# Editing a minibinder against a Bacillaceae tetratricopeptide repeat protein

The starting design is a helical, 64-residue minibinder that lies with its second helix across a tetratrico peptide repeat group 5 domain-containing protein from Bacillaceae. All structures and binding outcomes here are computed from modelled interfaces, and none is measured.

Target sequence: MNQQQIETIDSFLREGNDSDALKQLHHWLKDNPHDGDVHYYLASTYDSKGEEKKAYPHYEKAIELGLDEEKVKGAFLGLGSTYRTLGMYKESKATFELGLARFPEDNALKVFYSLTLYNVREHEKAMEVLLTCLIETTHDQNILQYRNALAFYSKQLNRIWV

Starting binder sequence: MTAAEARAELERLAAGDSPLSREEVDRITRLLFAIKTAGDEETFERFVRLDRISALFADFDRFR

A model of the two together, with the target as the first chain:
Amino acid sequence: MNQQQIETIDSFLREGNDSDALKQLHHWLKDNPHDGDVHYYLASTYDSKGEEKKAYPHYEKAIELGLDEEKVKGAFLGLGSTYRTLGMYKESKATFELGLARFPEDNALKVFYSLTLYNVREHEKAMEVLLTCLIETTHDQNILQYRNALAFYSKQLNRIWV
Amino acid sequence: MTAAEARAELERLAAGDSPLSREEVDRITRLLFAIKTAGDEETFERFVRLDRISALFADFDRFR
């Protein structure tokens, strides 16, 4: 997509005119069916409307076609969350793991990944991811004084010390 | 891109022993994603276990 097309869609979305945004995006897609950016905007617009079942195929296509770094990160997060909302937990987990393979330091991906880990009953791993993210991002000195203990326990939550 | 073409490119990307470049990581994750969305679980699991590629998933513990 070019800058003029981006401004056109942003203008529709600022006005709350999702219907005209979707019409315009589908029109551009007919002329250029391999535009990853158009698929990304379709997905994010359907997602913001709560139409996750329409959103996820466009997220999939956008990732396959290739996106710039900020959009591809947003697409992994959006798709992983959309799959989770639909109860597609295996697809959600794989999406977040691929996203984290690409962006291993992204804390938003880590947090949303932990939600999906809860849904697939990997509760210990979900807690480890969240605790690690908490101690790495918090500025609360009351938490930070226990950083080493929390890091130690996060890997062995079920262990009993006698 | 066909499944055979995706597998062939993944084999080539997996064959090196140097650290993966940013561009190589992007390419590998896109190819793995395409294989996964195509439903080819066996191929996906094979590639994520290859030494060079598995390192991308081992880095999850580097959240600290």

Binder F33 sits among target E60, I63, E64, L79 and L98, and binder L32, F44 and F57 also rest on that leucine. Binder D26 forms a salt bridge with target R102, while binder R30 and T37 hydrogen-bond to the backbone of target L65 and to target E64, respectively. In the binder's tail, F60 meets target E97 and L100, and F63 reaches target K110 and V129.

Each design is made from the best one so far, called the working design, and compared with it.

## 1. D61N

With D61N, the binder is predicted to bind about as well as before. Neither aspartate nor asparagine makes a lasting target contact from this tail position, so the charge seems to matter little. The starting design remains the working design.

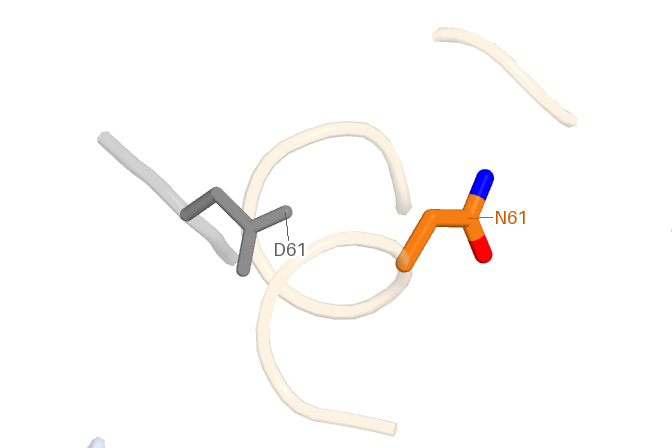
D61N, with the old binder laid onto the new pose, in the close-up colours of gray for the old side chain, orange for the new and blue for target residues, none of which is near enough to draw here. The close-ups each come from a single predicted structure, whose polar contacts are dashed; the description keeps to bonds found in a majority of the models.

## 2. R64Y

The model says R64Y leaves the interface intact. At the end of the binder, arginine only grazes target K155, and tyrosine only grazes target K93. Neither finds a real seat, and the edit is dropped.

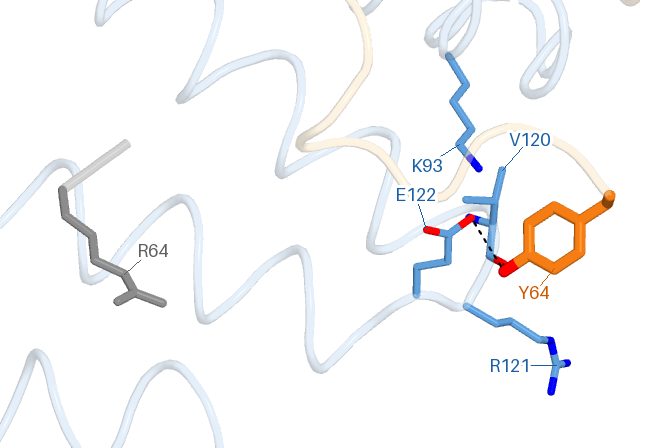
R64Y with target K93, V120, R121 and E122, the old binder overlaid on the new pose.

## 3. E45F

Applied to the working design, E45F is predicted to favor binding. The glutamate in binder helix 3 has no stable partner, whereas phenylalanine lies against target K90 and E91. Charged residues have hydrocarbon stems, and covering these with a ring plausibly adds useful nonpolar contact.

The pose also shifts. Binder T29 reaches target F76, binder T37 meets target K61, and binder K36 trades target A94 for a salt bridge with target E60, while binder F44 leaves target L98. The gain may owe something to this rearrangement. E45F is carried forward.

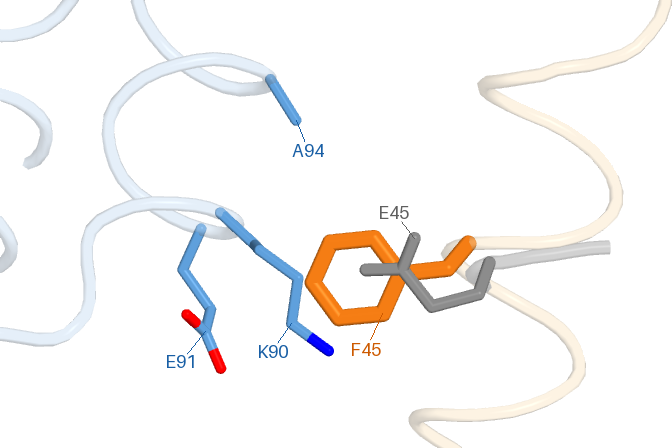
E45F with target K90, E91 and A94, the old binder overlaid on the new pose.

## 4. F57Y

As for F57Y, predicted binding ends up about the same. Phenylalanine in binder helix 4 contacts target E97, L98 and A101. Tyrosine hydrogen-bonds to target E97 and rests on it and L100, but binder R30 loses its bonds to the backbone of target E64 and L65. Gains and losses may cancel, and F57 stays.

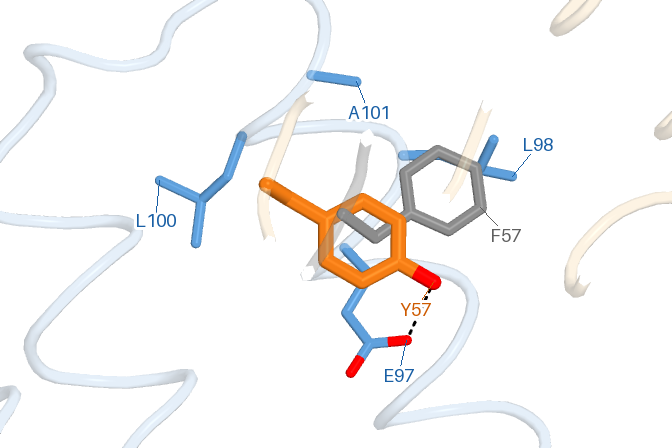
F57Y beside target E97, L98, L100 and A101.

## 5. R64W

According to the model, R64W neither strengthens nor weakens the interface appreciably. Arginine now brushes target E105 and E136, while tryptophan settles against target K110, V129 and T132. The extra contact brings no clear benefit, perhaps because a chain end is mobile. The edit is not kept.

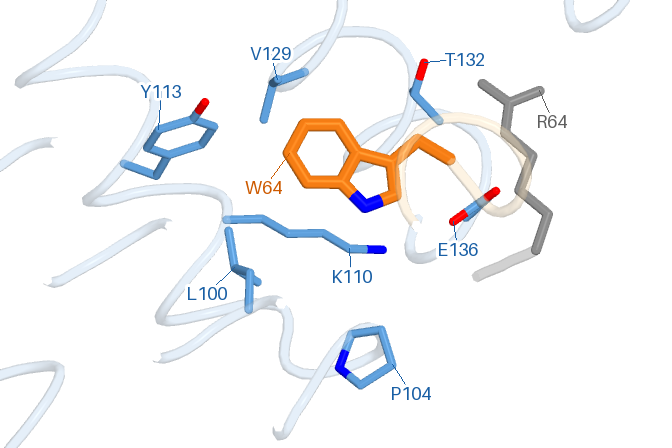
R64W with target L100, P104, K110, Y113, V129, T132 and E136, the old binder overlaid on the new pose.

## 6. A34L

On the working design, A34L is binding-neutral in the prediction. Alanine in binder helix 2 already touches target E64, and the larger leucine finds no further partner. Binder R49 moves away from the like charge of target K90, to no evident advantage. A34 stays.

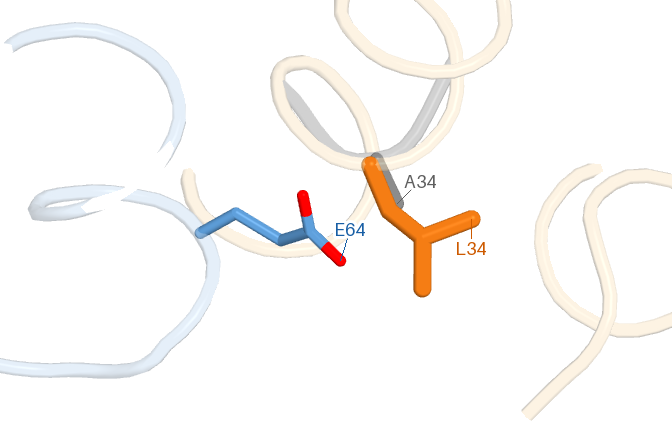
A34L beside target E64.

## 7. F45Y+F63E

With F45Y+F63E, the binder is expected to bind worse. Tyrosine 45 stays on target K90, but its packing against target E91 gives way to a hydrogen bond with that residue's backbone. Binder F63 only skims target A101, and glutamate holds no contact. Poorer packing at 45 or the new tail charge could be responsible, and the pair cannot be separated. Both are discarded.

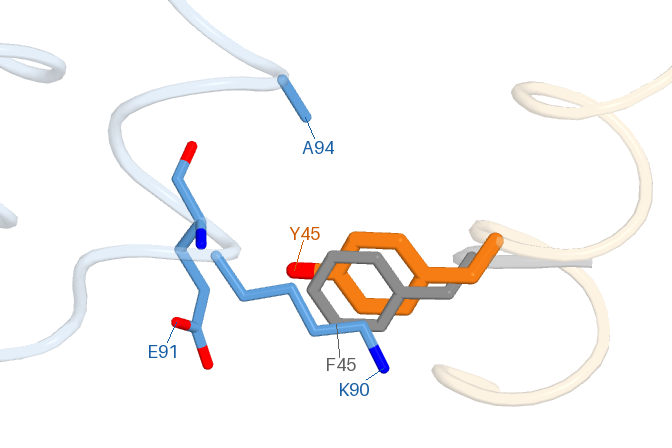
F45Y beside target K90, E91 and A94.

## 8. A34V+F63L

The model finds the interface about as strong with A34V+F63L. Binder V34 touches target E64 just as alanine does, and binder L63 gives up the ring's faint contact with target A101. That contact therefore looks dispensable, and its loss is an unlikely explanation for design 7. Neither edit is kept.

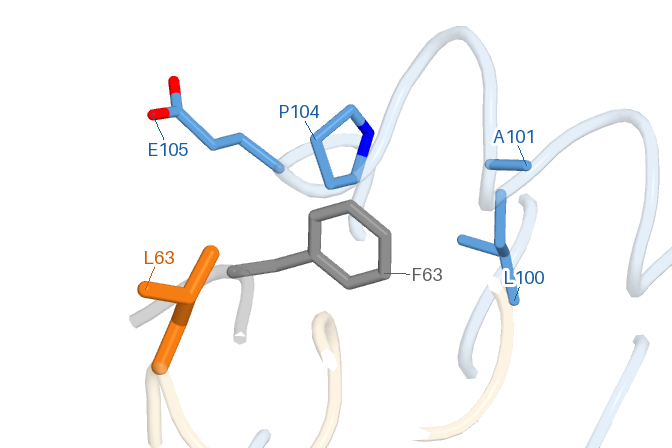
F63L with target L100, A101, P104 and E105.

## 9. F33Y

Applied to the working design, F33Y has little predicted effect on binding. Tyrosine keeps the ring's contacts with target E60, I63, E64 and L79, reaches L98 and hydrogen-bonds to T95. A hydroxyl gives up water when it is buried, so the new bond may only repay that cost. F33 stays.

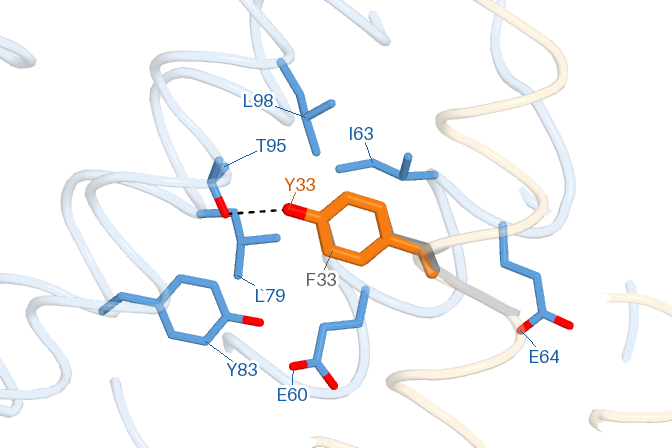
F33Y among target E60, I63, E64, L79, Y83, T95 and L98.

## 10. D51P

As for D51P, the binder ends up with better predicted binding. Neither residue keeps contact with the target. Binder R49 is no longer close to target K90, but that also happens in designs 6 and 8 without benefit, so the contacts do not explain the result. Proline often suits the first turn of a helix and might steady binder helix 4. D51P joins the working design.

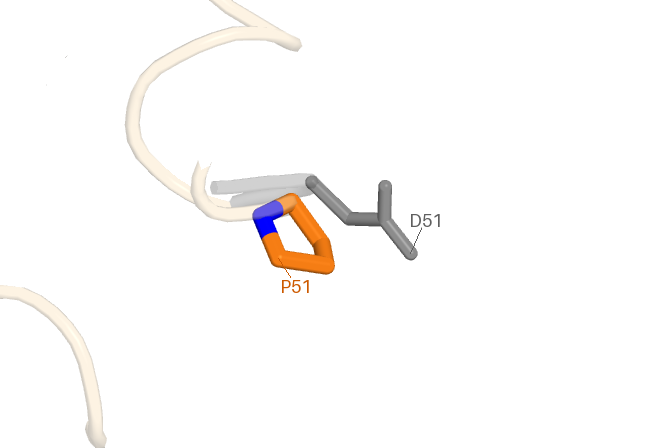
D51P, with no target residue near enough to draw.

## 11. F33Y

The model says F33Y, now made alongside P51, leaves the interface about as strong. Tyrosine again adds target L98 and a hydrogen bond to target T95 to the contacts of phenylalanine, while binder V48 loses target A94. The site appears to accept either ring, and F33 is retained.

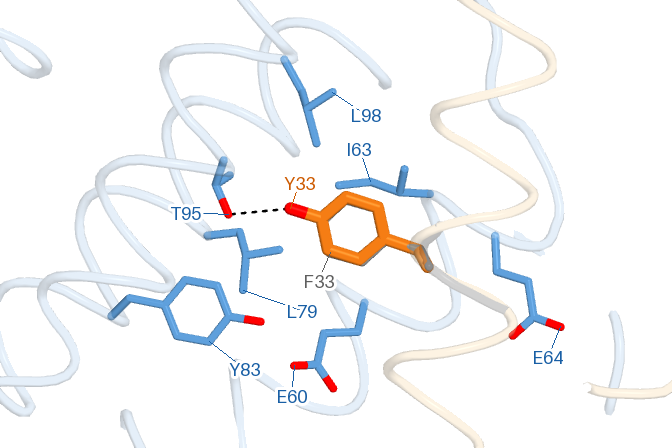
F33Y on the P51 background, among target E60, I63, E64, L79, Y83, T95 and L98.

## 12. T29I

Made on the working design, T29I favors binding in the model. Threonine in binder helix 2 rests on target F76, and isoleucine touches both F76 and L98. Replacing a hydroxyl with hydrocarbon probably suits this greasy patch.

Elsewhere, binder K36 hydrogen-bonds to target Y83, binder F44 returns to target L98 and binder F60 meets target K110. Binder V25 and F57 lose target A101 and L98, respectively. T29I is carried forward.

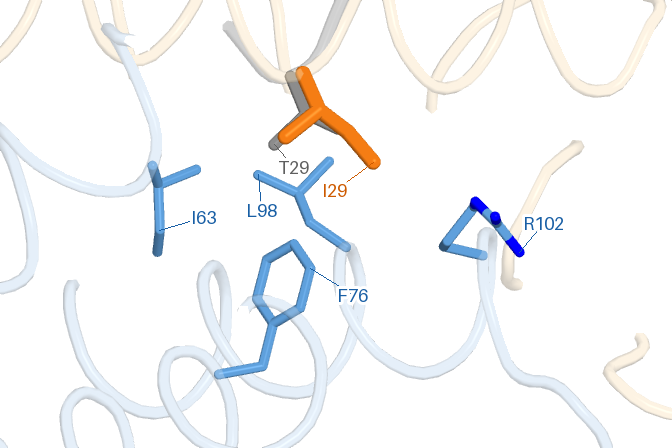
T29I with target I63, F76, L98 and R102.

## 13. L50S+F63Y

With L50S+F63Y, the binder is predicted to bind better. Binder loop position 50 has no steady target contact as leucine or serine. Binder F63 lies on target A101 and P104, whereas tyrosine moves to target T132, I135, E136 and R147, hydrogen-bonding to the arginine. Binder F57 also gains target A101, and binder F60 gains target L100.

Tyrosine suits such a mixed polar and nonpolar surface, but serine may help the loop, so neither edit alone can be credited. Both are kept.

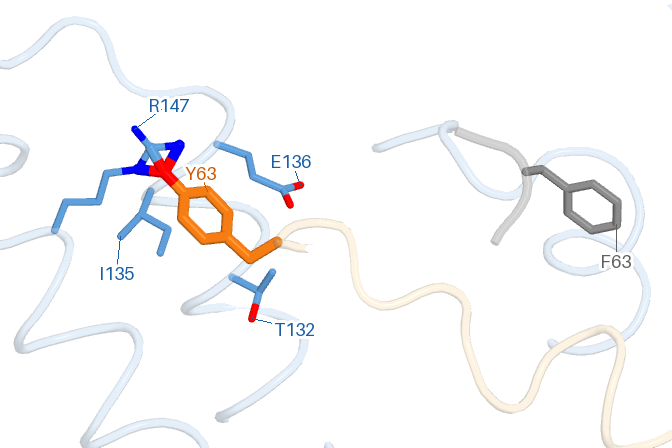
F63Y with target T132, I135, E136 and R147, the old binder overlaid on the new pose.

## 14. R22A

In the model, R22A leaves the strength of the interface about the same. Binder R22 lies against target R102, pairing like charges. Alanine hardly reaches it, and binder V25 picks up target A101. Relief from repulsion may be offset by lost packing. R22 stays.

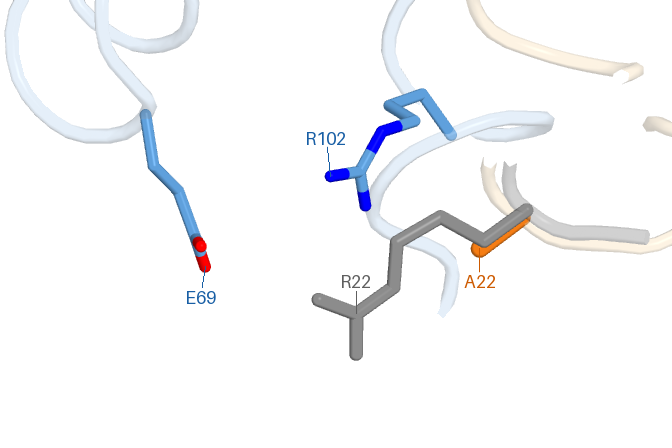
R22A with target E69 and R102.

## 15. Y63L

Applied to the working design, Y63L is predicted to be binding-neutral. Leucine keeps target T132 and adds K110, but loses I135, E136 and R147, along with the hydrogen bond. Those tyrosine contacts thus seem replaceable, a further reason not to credit them for design 13. Y63 stays.

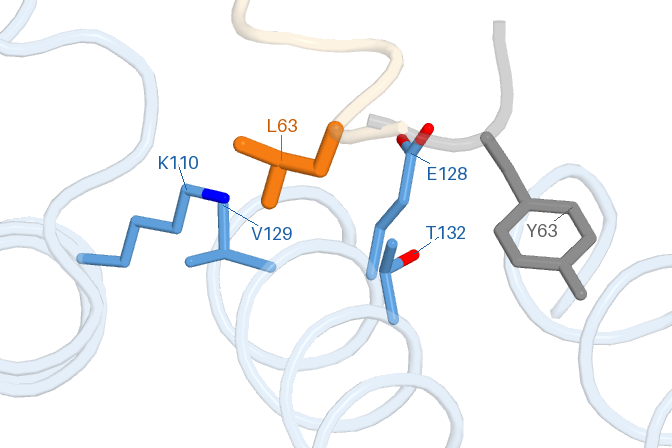
Y63L with target K110, E128, V129 and T132, the old binder overlaid on the new pose.

## 16. F60S

As for F60S, computed binding ends up about where it was. Binder F60 nestles among target L100, P104, K110, Y113 and V129, while serine only brushes target K125, E128 and K155. Binder R64 gains contact with target K155, but the contacts do not really explain why losing a well-seated ring costs so little. The edit is not kept.

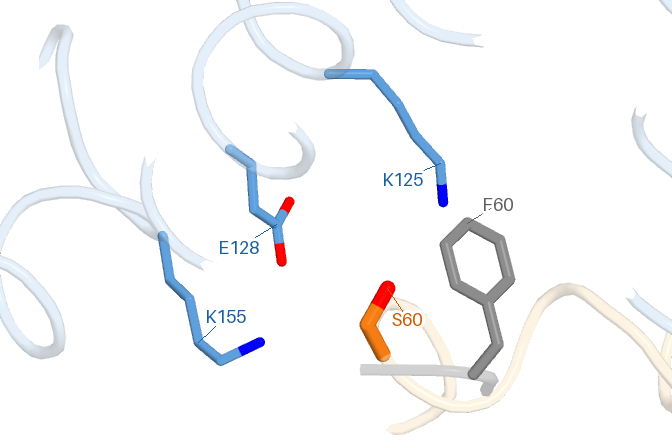
F60S with target K125, E128 and K155, the old binder overlaid on the new pose.

## 17. F44I+R49K

The model says F44I+R49K greatly weakens the interface. Binder F44 covers target A94 and L98, and isoleucine holds neither. Binder K49 loses the arginine's marginal contact with target K90. The pose shifts, taking binder F45 off target E91 and moving binder F57 from target A101 to L98, while binder R22 forms a salt bridge with target E69.

Losing the ring from a nonpolar patch is the likelier cause, though neither edit is tested alone. Both are dropped.

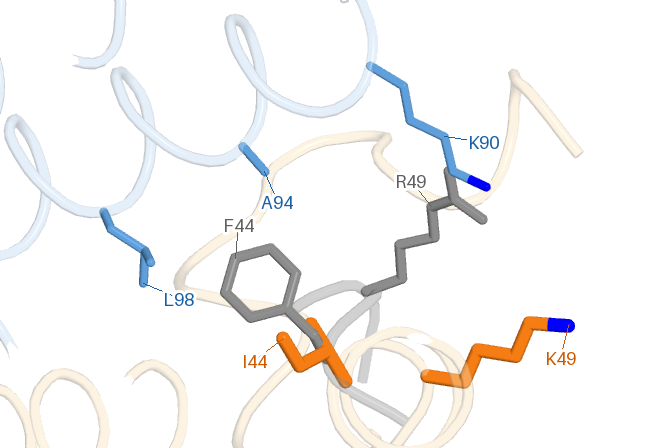
F44I+R49K with target K90, A94 and L98.

## 18. I29T

On the working design, I29T is predicted to disfavor binding. Both residues touch target F76, but with threonine, binder F45 loses target A94 and binder R49 nears the like charge of target K90, although binder V25 gains target A101. This reversal agrees with design 12 and suggests that a fully nonpolar side chain fits better here. I29 stays.

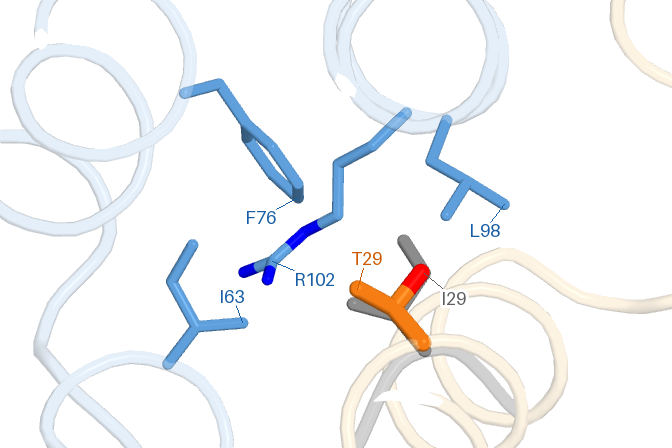
I29T with target I63, F76, L98 and R102.

## 19. V25Q+K36N

With V25Q+K36N, the binder ends up binding far worse in the prediction. Binder V25 leans on target R102, and glutamine finds no lasting partner. Binder K36 forms a salt bridge with target E60, whereas the shorter, neutral asparagine merely skims target A94.

The pose shifts, and binder A34 and T37 lose their hold on target E64, with T37 also leaving target K61. Binder I29 gains target A101 and R102, and binder R22 pairs with target E69, evidently without compensating. Either edit could be unseating helix 2, and neither is kept.

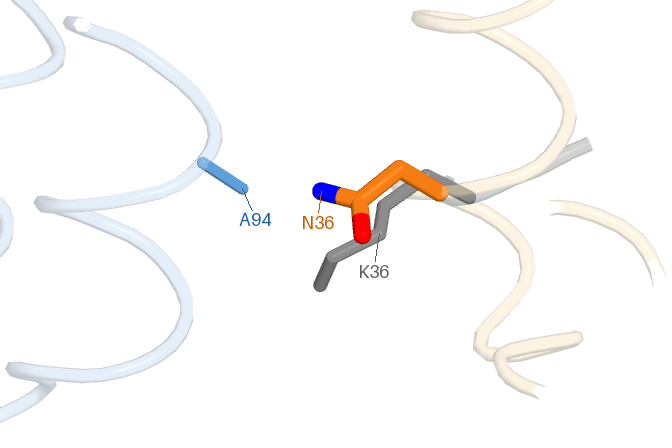
K36N with target A94, the old binder overlaid on the new pose.

## What the target wants from a binder

The best design overall is design 13, which carries T29I+E45F+L50S+D51P+F63Y. It is predicted to bind far better than the start, and its modelled interface is confident.

Final binder sequence: MTAAEARAELERLAAGDSPLSREEVDRIIRLLFAIKTAGDEETFFRFVRSPRISALFADFDRYR

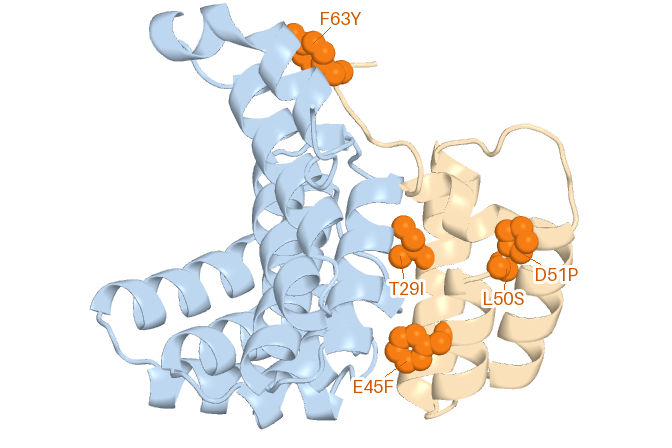
The final complex, with the target pale blue, the binder pale orange and the side chains that differ from the start as orange spheres.

The predictions favor nonpolar cover for the target surface around F76, L79, A94 and L98. Binder helix 2 supplies isoleucine at 29, leucine at 32 and an aromatic ring at 33, either phenylalanine or tyrosine. Helix 3 adds F44 and V48 over target A94 and L98, and F45 over target K90, E91 and A94. Among these, the preferences for I29 and F45 have the most direct support.

Around that patch, the favored design pairs binder K36 with target E60 and sets binder V25 and D26 against target R102. Binder R30 and T37 hydrogen-bond around target E64 and L65. The roles of D26, R30 and T37 are inferred from contacts alone.

Away from the target, the model favors proline at binder position 51, with serine at 50 a possible contributor. Binder positions 22, 34 and 57 tolerate the substitutions tried, as do tail positions 60, 61 and 64, and position 63 accepts leucine in place of tyrosine.

The predictions argue against threonine at 29, glutamate at 45 and the combination F45Y+F63E, and most strongly against F44I+R49K and V25Q+K36N. They give little reason to add hydrogen bonds or tail contacts for their own sake.